Engineer: An exposed arginine, at the start of a helix and beside a loop with backbone available for pairing, marks this site on 3-isopropylmalate dehydratase from Pseudomonadota.

The target sequence is: MLTPYHGRCWKLPDGVSSDQLIAPPHVFNFEPDYLRQHLLAEVSPDLARSAKPGDIIVAGAHFAHGSVHSHPFIAMKAMGLGLICRSLSRGPYRLTVFMGVPVLTIDDETYCAIRDADELAVDFATGEIRTTDKTFKAEPLPPFLMEIIEAGGGFEYAKQQSARSSSHAGSG

The starting 82-residue minibinder is: MIVYAEPNGAEIEVDEIKKISDNIYRIRGKMKLTDESALALFKPPGEVDVRFEDGSIAKAVDLDFELYPKNRGDIKIYVKVN

Backbone model:
């Protein structure tokens, strides 16, 4: 079950690319422990060292645009990060779900109200976003996609479905 | 005008259809992200058909989508007509 995230904001501008999230030399390695060390190394160099599970990347429009790579989302998952952003395209959106990274899209008012390093509470299941001063509401992803994220991603979801089918099919 | 992304029946509110070549058209529109439309977005473009109101069908050859707040998005589909 997905519980609310509570952590620090790591604020990013509009247009942070896939290559800025994980630099091209690192895309030959898919190991989560390796990738987490290199997340946002140029743009937010303290993140890899200081981020904790429950922290939130707060990004602008067109998050993770460019080359469609799983590596940034593998790293985000390994670090226990949630994502809220102003927009993202089909490729990054599918990868957030498949890698089990919870995500909400936020409007300009919400984005502008959150400052870097702010403490945030985000309930990805309800869309509630709470800062020290205000509460905002985003619309959560559709229920099926949330089920996949709650399972821990597409692979974990498939494993759980396979196990359930085996138990059920055994009785005939 | 409404078109549908099949097999899931995802509704697309068409803003523009533009002929690109003899058998390729570009559809721009708006789509709400729902369980049904999300399934269409997860498929490779070639596994998506677009059904028009007159019943005609064209196969998607490329598909792009940008998700915005309130589960709304802009969709662009290139379709090939038989």
């Amino acid at each position: 079950m997905l519980t609310p995230y509570h952590g620090r904001c790591w604020k990013l501008p509009d247009g942070v690319s896939s290559d800025q999230l994980i630099a091209p030399p690192h895309v030959f390695n898919f190991e989560p422990d390796y990738l987490r060390q290199h997340l946002l190394a140029e743009v937010s160099p303290d993140l890899a060292r200081s981020a904790k599970p429950g922290d939130i990347i707060v990004a602008g429009a067109h998050f993770a645009h460019g080359s469609v790579h799983s590596h940034p989302f593998i790293a985000m998952k390994a670090m226990g990060l949630g994502l809220i952003c102003r927009s993202l395209s089909r490729g990054p959106y599918r990868l957030t779900v498949f890698m089990g990274v919870p995500v909400l899209t936020i409007d300009d008012e919400t984005y502008c109200a959150i400052r870097d390093a702010d403490e945030l509470a985000v309930d990805f299941a309800t869309g509630e976003i709470r800062t020290t001063d205000k509460t905002f509401k985003a619309e959560p992803l559709p229920p099926f996609l949330m089920e996949i994220i709650e399972a821990g991603g597409g692979f974990e979801y498939a494993k759980q479905q396979s196990a359930r089918s085996s138990s059920h099919a055994g009785s005939g | 005008m409404i078109v549908y992304a099949e097999p899931n029946g995802a509704e697309i509110e068409v803003d523009e259809i533009k002929k690109i070549s003899d058998n390729i058209y570009r559809i721009r529109g708006k789509m709400k992200l729902t369980d049904e439309s999300a399934l269409a977005l997860f498929k490779p473009p070639g596994e998506v058909d677009v059904r028009f109101e007159d019943g005609s069908i064209a196969k998607a050859v490329d598909l792009d989508f940008e998700l915005y707040p309130k589960n709304r998005g802009d969709i662009k589909i290139y379709v090939k007509v038989n």

How do they meet?

Analyst: Every structure and binding outcome here is computed, and none is measured. The binder's fifth strand pairs with the backbone of that arginine, target Arg90, and of target Leu88. Its first helix lies against target Tyr93, Arg94, Phe144 and Leu145. Each variant mutates the best binder so far, the template.

Engineer: Is leucine 39 to arginine, in that binder helix, a downgrade?

Analyst: No, a predicted upgrade, and it becomes the template. Both side chains rest against target Phe144, while binder Lys32 loses its salt bridge to target Glu139. Arginine may suit an exposed aromatic ring, but the contacts don't explain the gain.

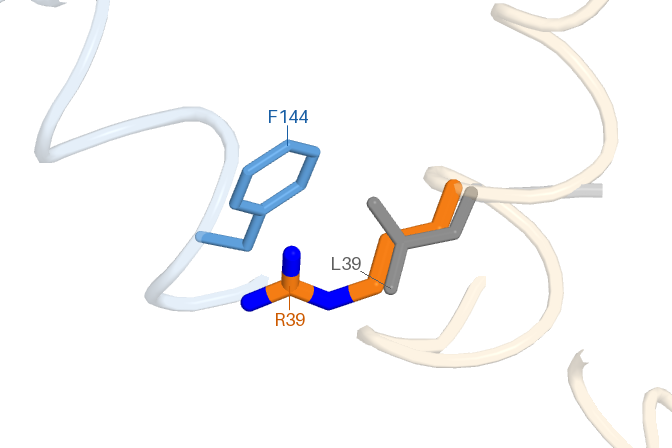
Binder leucine 39 to arginine beside target Phe144, with the old side chain gray, the new orange and the target blue. Each close-up shows one of several predicted models, with close polar atoms joined by dashes; the text counts only contacts that most of the models share.

Engineer: Would you expect aspartate 35 to isoleucine in the helix, with lysine 70 to histidine in a loop, to destabilise the complex?

Analyst: Yes, likely severely. Binder Asp35 touches target Phe144 and hydrogen-bonds to its backbone, whereas binder Lys70 only grazes the target. The variant has no reliable placement. Isoleucine's side chain cannot make that bond, a plausible cause, though neither mutation is isolated.

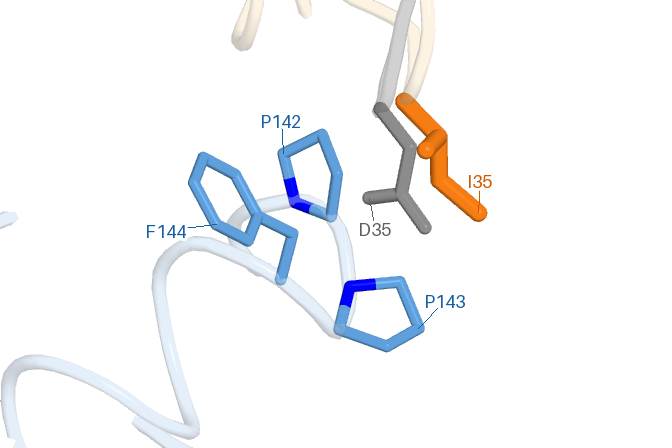
Binder aspartate 35 to isoleucine near target Pro142, Pro143 and Phe144.

Engineer: Which is predicted to bind more tightly, the template or a variant with leucine 67 to proline and tyrosine 68 to leucine, in the fifth strand?

Analyst: The template, by a wide predicted margin. The backbones of binder Leu67 and Tyr68 bond to target Leu88 and Thr105 respectively, and the variant finds no convincing fit. Proline lacks an amide hydrogen and probably disrupts the pairing; losing tyrosine's ring against target Ser87 may also matter.

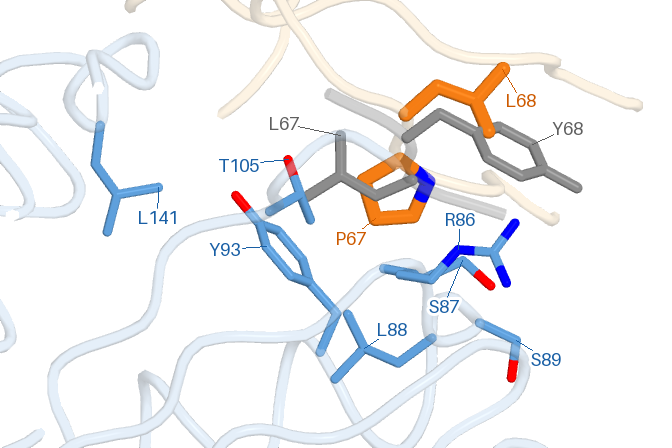
Binder leucine 67 to proline and tyrosine 68 to leucine near target Ser87, Leu88 and Thr105.

Engineer: Should leucine 33 to phenylalanine, in the loop before the helix, with proline 69 to leucine in the strand, count as a downgrade?

Analyst: Yes, a large predicted one. Binder Leu33 nestles among target Tyr93, Pro142 and Leu145, and binder Pro69 covers target Thr105, Ile106 and Asp107. With both enlarged, the binder's position becomes uncertain. Either could crowd a close fit.

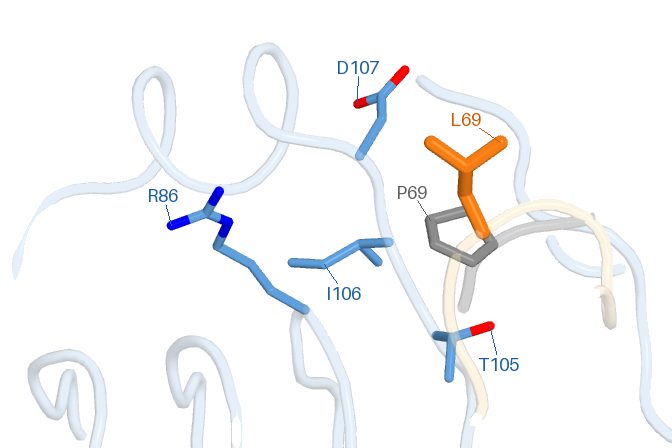
Binder proline 69 to leucine near target Thr105, Ile106 and Asp107.

Engineer: Would glutamate 66 to tyrosine with leucine 67 to threonine destabilise the complex?

Analyst: Yes, it is likely much less stable, with no dependable arrangement. Binder Glu66 hydrogen-bonds to target His62 and Ser87 and the backbone of Leu88 and Ser89, while binder Leu67 touches target Thr105. Tyrosine may be too bulky, or threonine too polar.

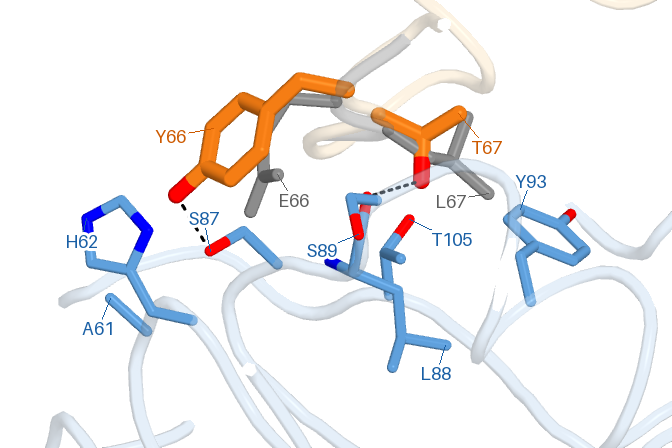
Binder glutamate 66 to tyrosine and leucine 67 to threonine near target His62, Ser87 and Leu88.

Engineer: Compare leucine 33 to phenylalanine alone with the template: which is expected to bind more tightly?

Analyst: The template is predicted to, by far. Phenylalanine keeps target Tyr93 but loses Pro142 and Leu145. Binder Leu41 and Phe42 also lose target Tyr93 and Val97 respectively, and gains elsewhere, including the Lys32 salt bridge, don't compensate. The ring seems too large here. This mutation could account for the earlier paired loss, leaving the effect of binder Leu69 unknown.

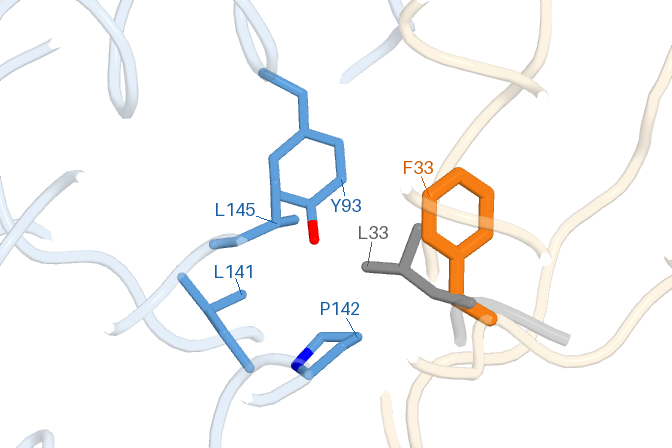
Binder leucine 33 to phenylalanine among target Tyr93, Pro142 and Leu145.

Engineer: Take aspartate 64 to glutamate and phenylalanine 65 to glutamate in the fifth strand, plus asparagine 71 to methionine in the sixth. A downgrade?

Analyst: Yes, a steep one in the predictions, with no clear docking. Binder Asp64 only brushes the target, but Phe65 pairs with target Arg90's backbone, and binder Asn71 bonds to target Pro140's backbone. Methionine's side chain cannot replace that bond, and added charge may unsettle the strand; their shares are unclear.

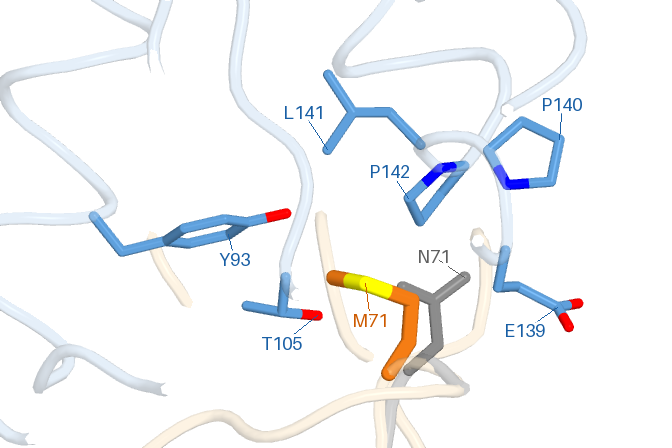
Binder asparagine 71 to methionine near target Glu139 and Pro140.

Engineer: Would you expect glutamate 66 to isoleucine with leucine 67 to valine to destabilise the complex?

Analyst: No, it is likely stabilised, and both carry forward. Binder Ile66 gives up glutamate's hydrogen bonds but still contacts target His62, Ser87 and Ser89. Binder Val67 keeps the pairing with target Leu88 and shifts its packing from Thr105 to Tyr93. Binder Leu63 and Phe65 settle against target Arg90, and the Lys32 salt bridge returns. Both new residues are nonpolar and beta-branched, which may steady the strand.

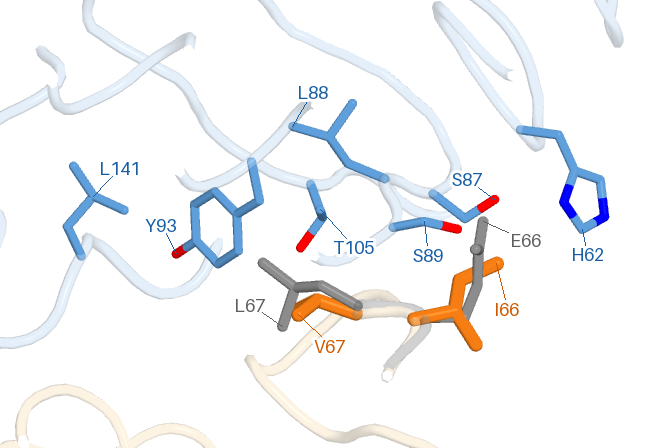
Binder glutamate 66 to isoleucine and leucine 67 to valine near target His62, Ser87 and Tyr93.

Engineer: Which is predicted to bind more tightly, the template or a variant with leucine 63 to glutamate, isoleucine 66 to asparagine and asparagine 71 to histidine?

Analyst: The template, by a large computed margin; the variant cannot be placed reliably. Polar groups replace binder Leu63 against target Arg90 and binder Ile66 against target Ser87, and histidine may not reproduce the bond to target Pro140. Any of these could contribute.

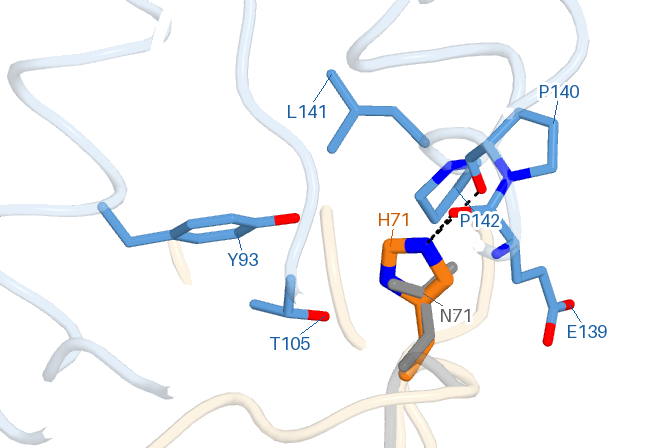
Binder asparagine 71 to histidine near target Glu139 and Pro140.

Engineer: Is lysine 43 to leucine, in the loop after the helix, a downgrade?

Analyst: Yes, a predicted downgrade. Either residue bonds to target Arg90 through its backbone, and the visible loss is elsewhere, between binder Ile66 and target His62. The local contacts leave this unexplained.

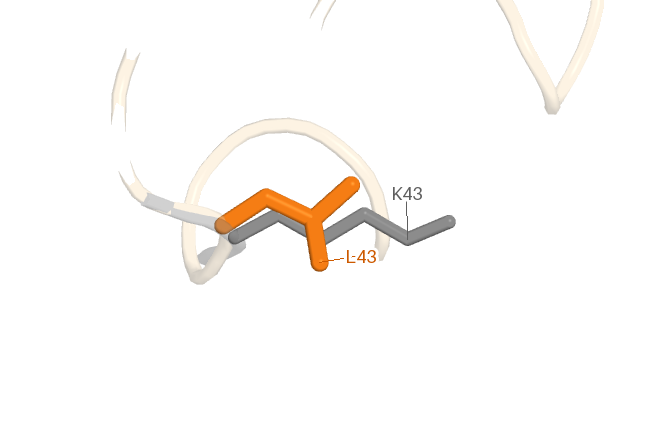
Binder lysine 43 to leucine, with no target residue near enough to draw.

Engineer: Would phenylalanine 65 to serine destabilise the complex?

Analyst: Yes, likely greatly. Binder Phe65 both pairs with target Arg90 and lies against it, while the serine variant has no trustworthy fit. Serine has the same backbone groups, so the ring probably supports the pairing, through packing or by holding the strand in shape.

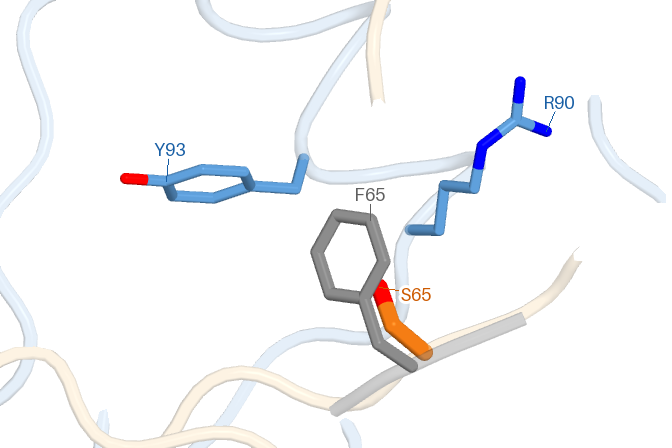
Binder phenylalanine 65 to serine beside target Arg90 and Tyr93.

Engineer: Compare the template with serine 37 to alanine in the helix plus isoleucine 57 to leucine in the fifth strand. Which is expected to bind more tightly?

Analyst: The variant is predicted to, and becomes the template. Neither position holds a lasting target contact, before or after. Binder Ala38 gains target Pro142, while binder Asp35 stops leaning on target Phe144. Alanine may favour the helix, but the contacts give no clear explanation.

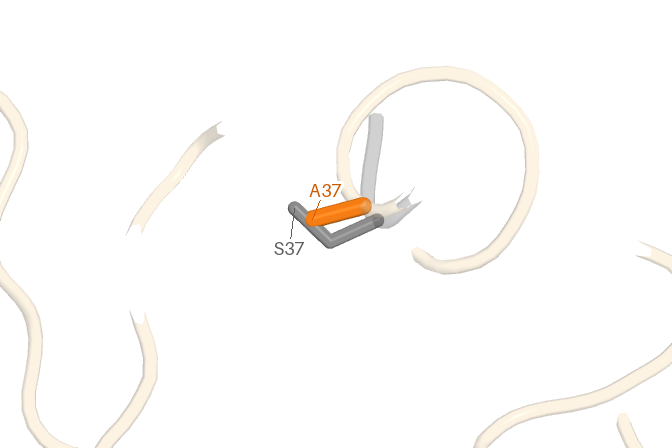
Binder serine 37 to alanine, with no target residue near enough to draw.

Engineer: Around the helix's end, do leucine 41 to alanine, phenylalanine 42 to methionine and proline 45 to valine make a downgrade?

Analyst: No, a predicted upgrade, and all are kept. Binder Met42 leaves target Tyr93 and reaches Phe144, retaining Arg94 and Leu145. The backbone bond at binder position 41 switches from target Arg90 to Arg94, which binder Lys43's backbone now also engages. Binder Phe65 gains target Tyr93, while binder Val45, like the proline, only skims target Arg90. Slimmer side chains may let the helix settle, though no single mutation can take the credit.

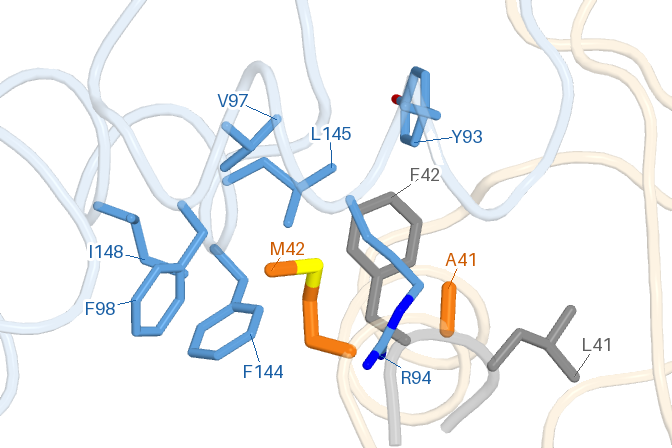
Binder phenylalanine 42 to methionine and leucine 41 to alanine near target Tyr93, Arg94, Phe144 and Leu145.

Engineer: Would you expect lysine 43 to phenylalanine with phenylalanine 65 to glutamate to destabilise the complex?

Analyst: Yes, likely severely, leaving no credible placement. Binder Lys43's backbone holds target Arg90 and Arg94, and binder Phe65 rests on target Arg90 and Tyr93. Glutamate's attraction to arginine may be a poor substitute for that packing, though the loop mutation could also hurt.

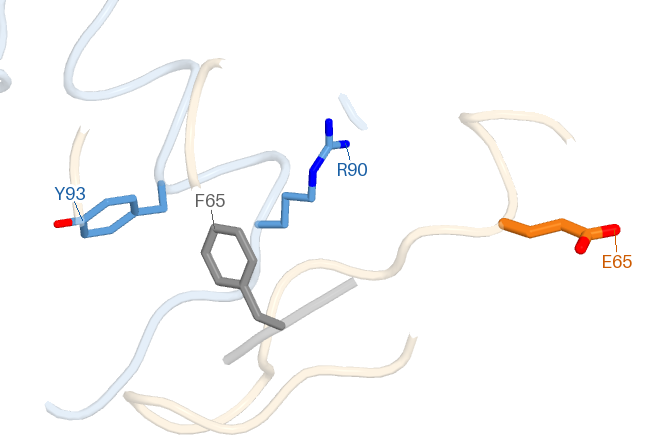
Binder phenylalanine 65 to glutamate, laid onto the template's pose, beside target Arg90 and Tyr93.

Engineer: Which is predicted to bind more tightly, phenylalanine 65 to asparagine or the template?

Analyst: The template, and the computed gap is large. The variant has no well-defined position. Like serine, asparagine is small and polar, and presumably cannot replace the ring against target Arg90 and Tyr93.

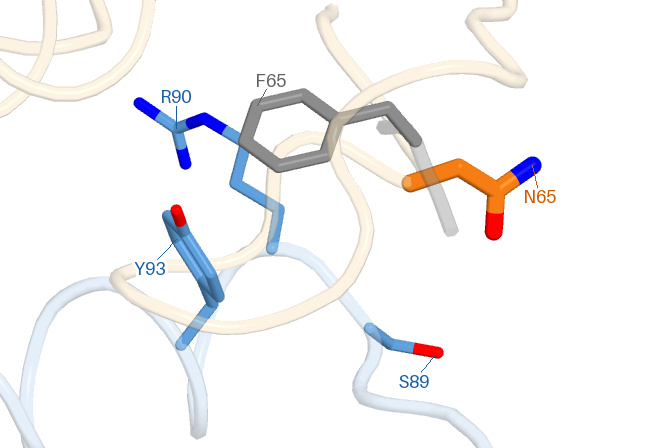
Binder phenylalanine 65 to asparagine, laid onto the template's pose, beside target Ser89, Arg90 and Tyr93.

Engineer: Which design is best overall?

Analyst: The binder carrying Ala37, Arg39, Ala41, Met42, Val45, Leu57, Ile66 and Val67. It is predicted to be far better than the start, with a confidently modelled interface.

Its sequence is: MIVYAEPNGAEIEVDEIKKISDNIYRIRGKMKLTDEAARAAMKPVGEVDVRFEDGSLAKAVDLDFIVYPKNRGDIKIYVKVN

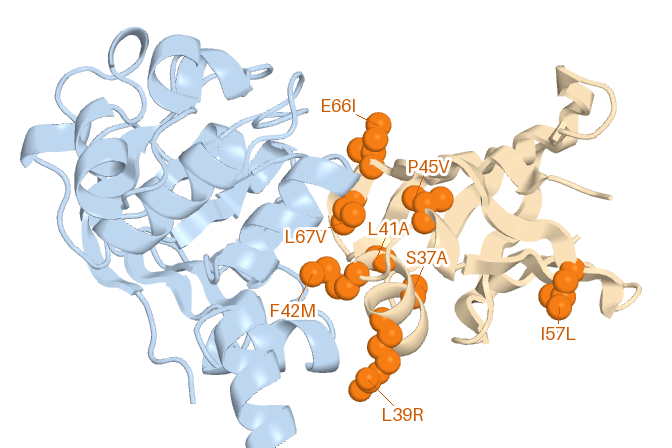
The final complex, with the target pale blue, the binder pale orange and side chains that differ from the start as orange spheres.

Engineer: What does this target want from a binder?

Analyst: The predictions favour a strand paired with target Leu88 and Arg90, with binder Phe65 against target Arg90 and Tyr93, followed by nonpolar, beta-branched residues at 66 and 67. They favour leucine at binder position 33, and a helix offering backbone bonds to target Arg94 and placing Arg39 and Met42 against target Phe144. Binder Asp35 and Asn71 bond to target backbone and seem worth keeping, as does Pro69, though that evidence comes from combined mutations. In the binder, the predictions argue against polar residues at 65, phenylalanine at 33, leucine at 43 and, probably, proline at 67.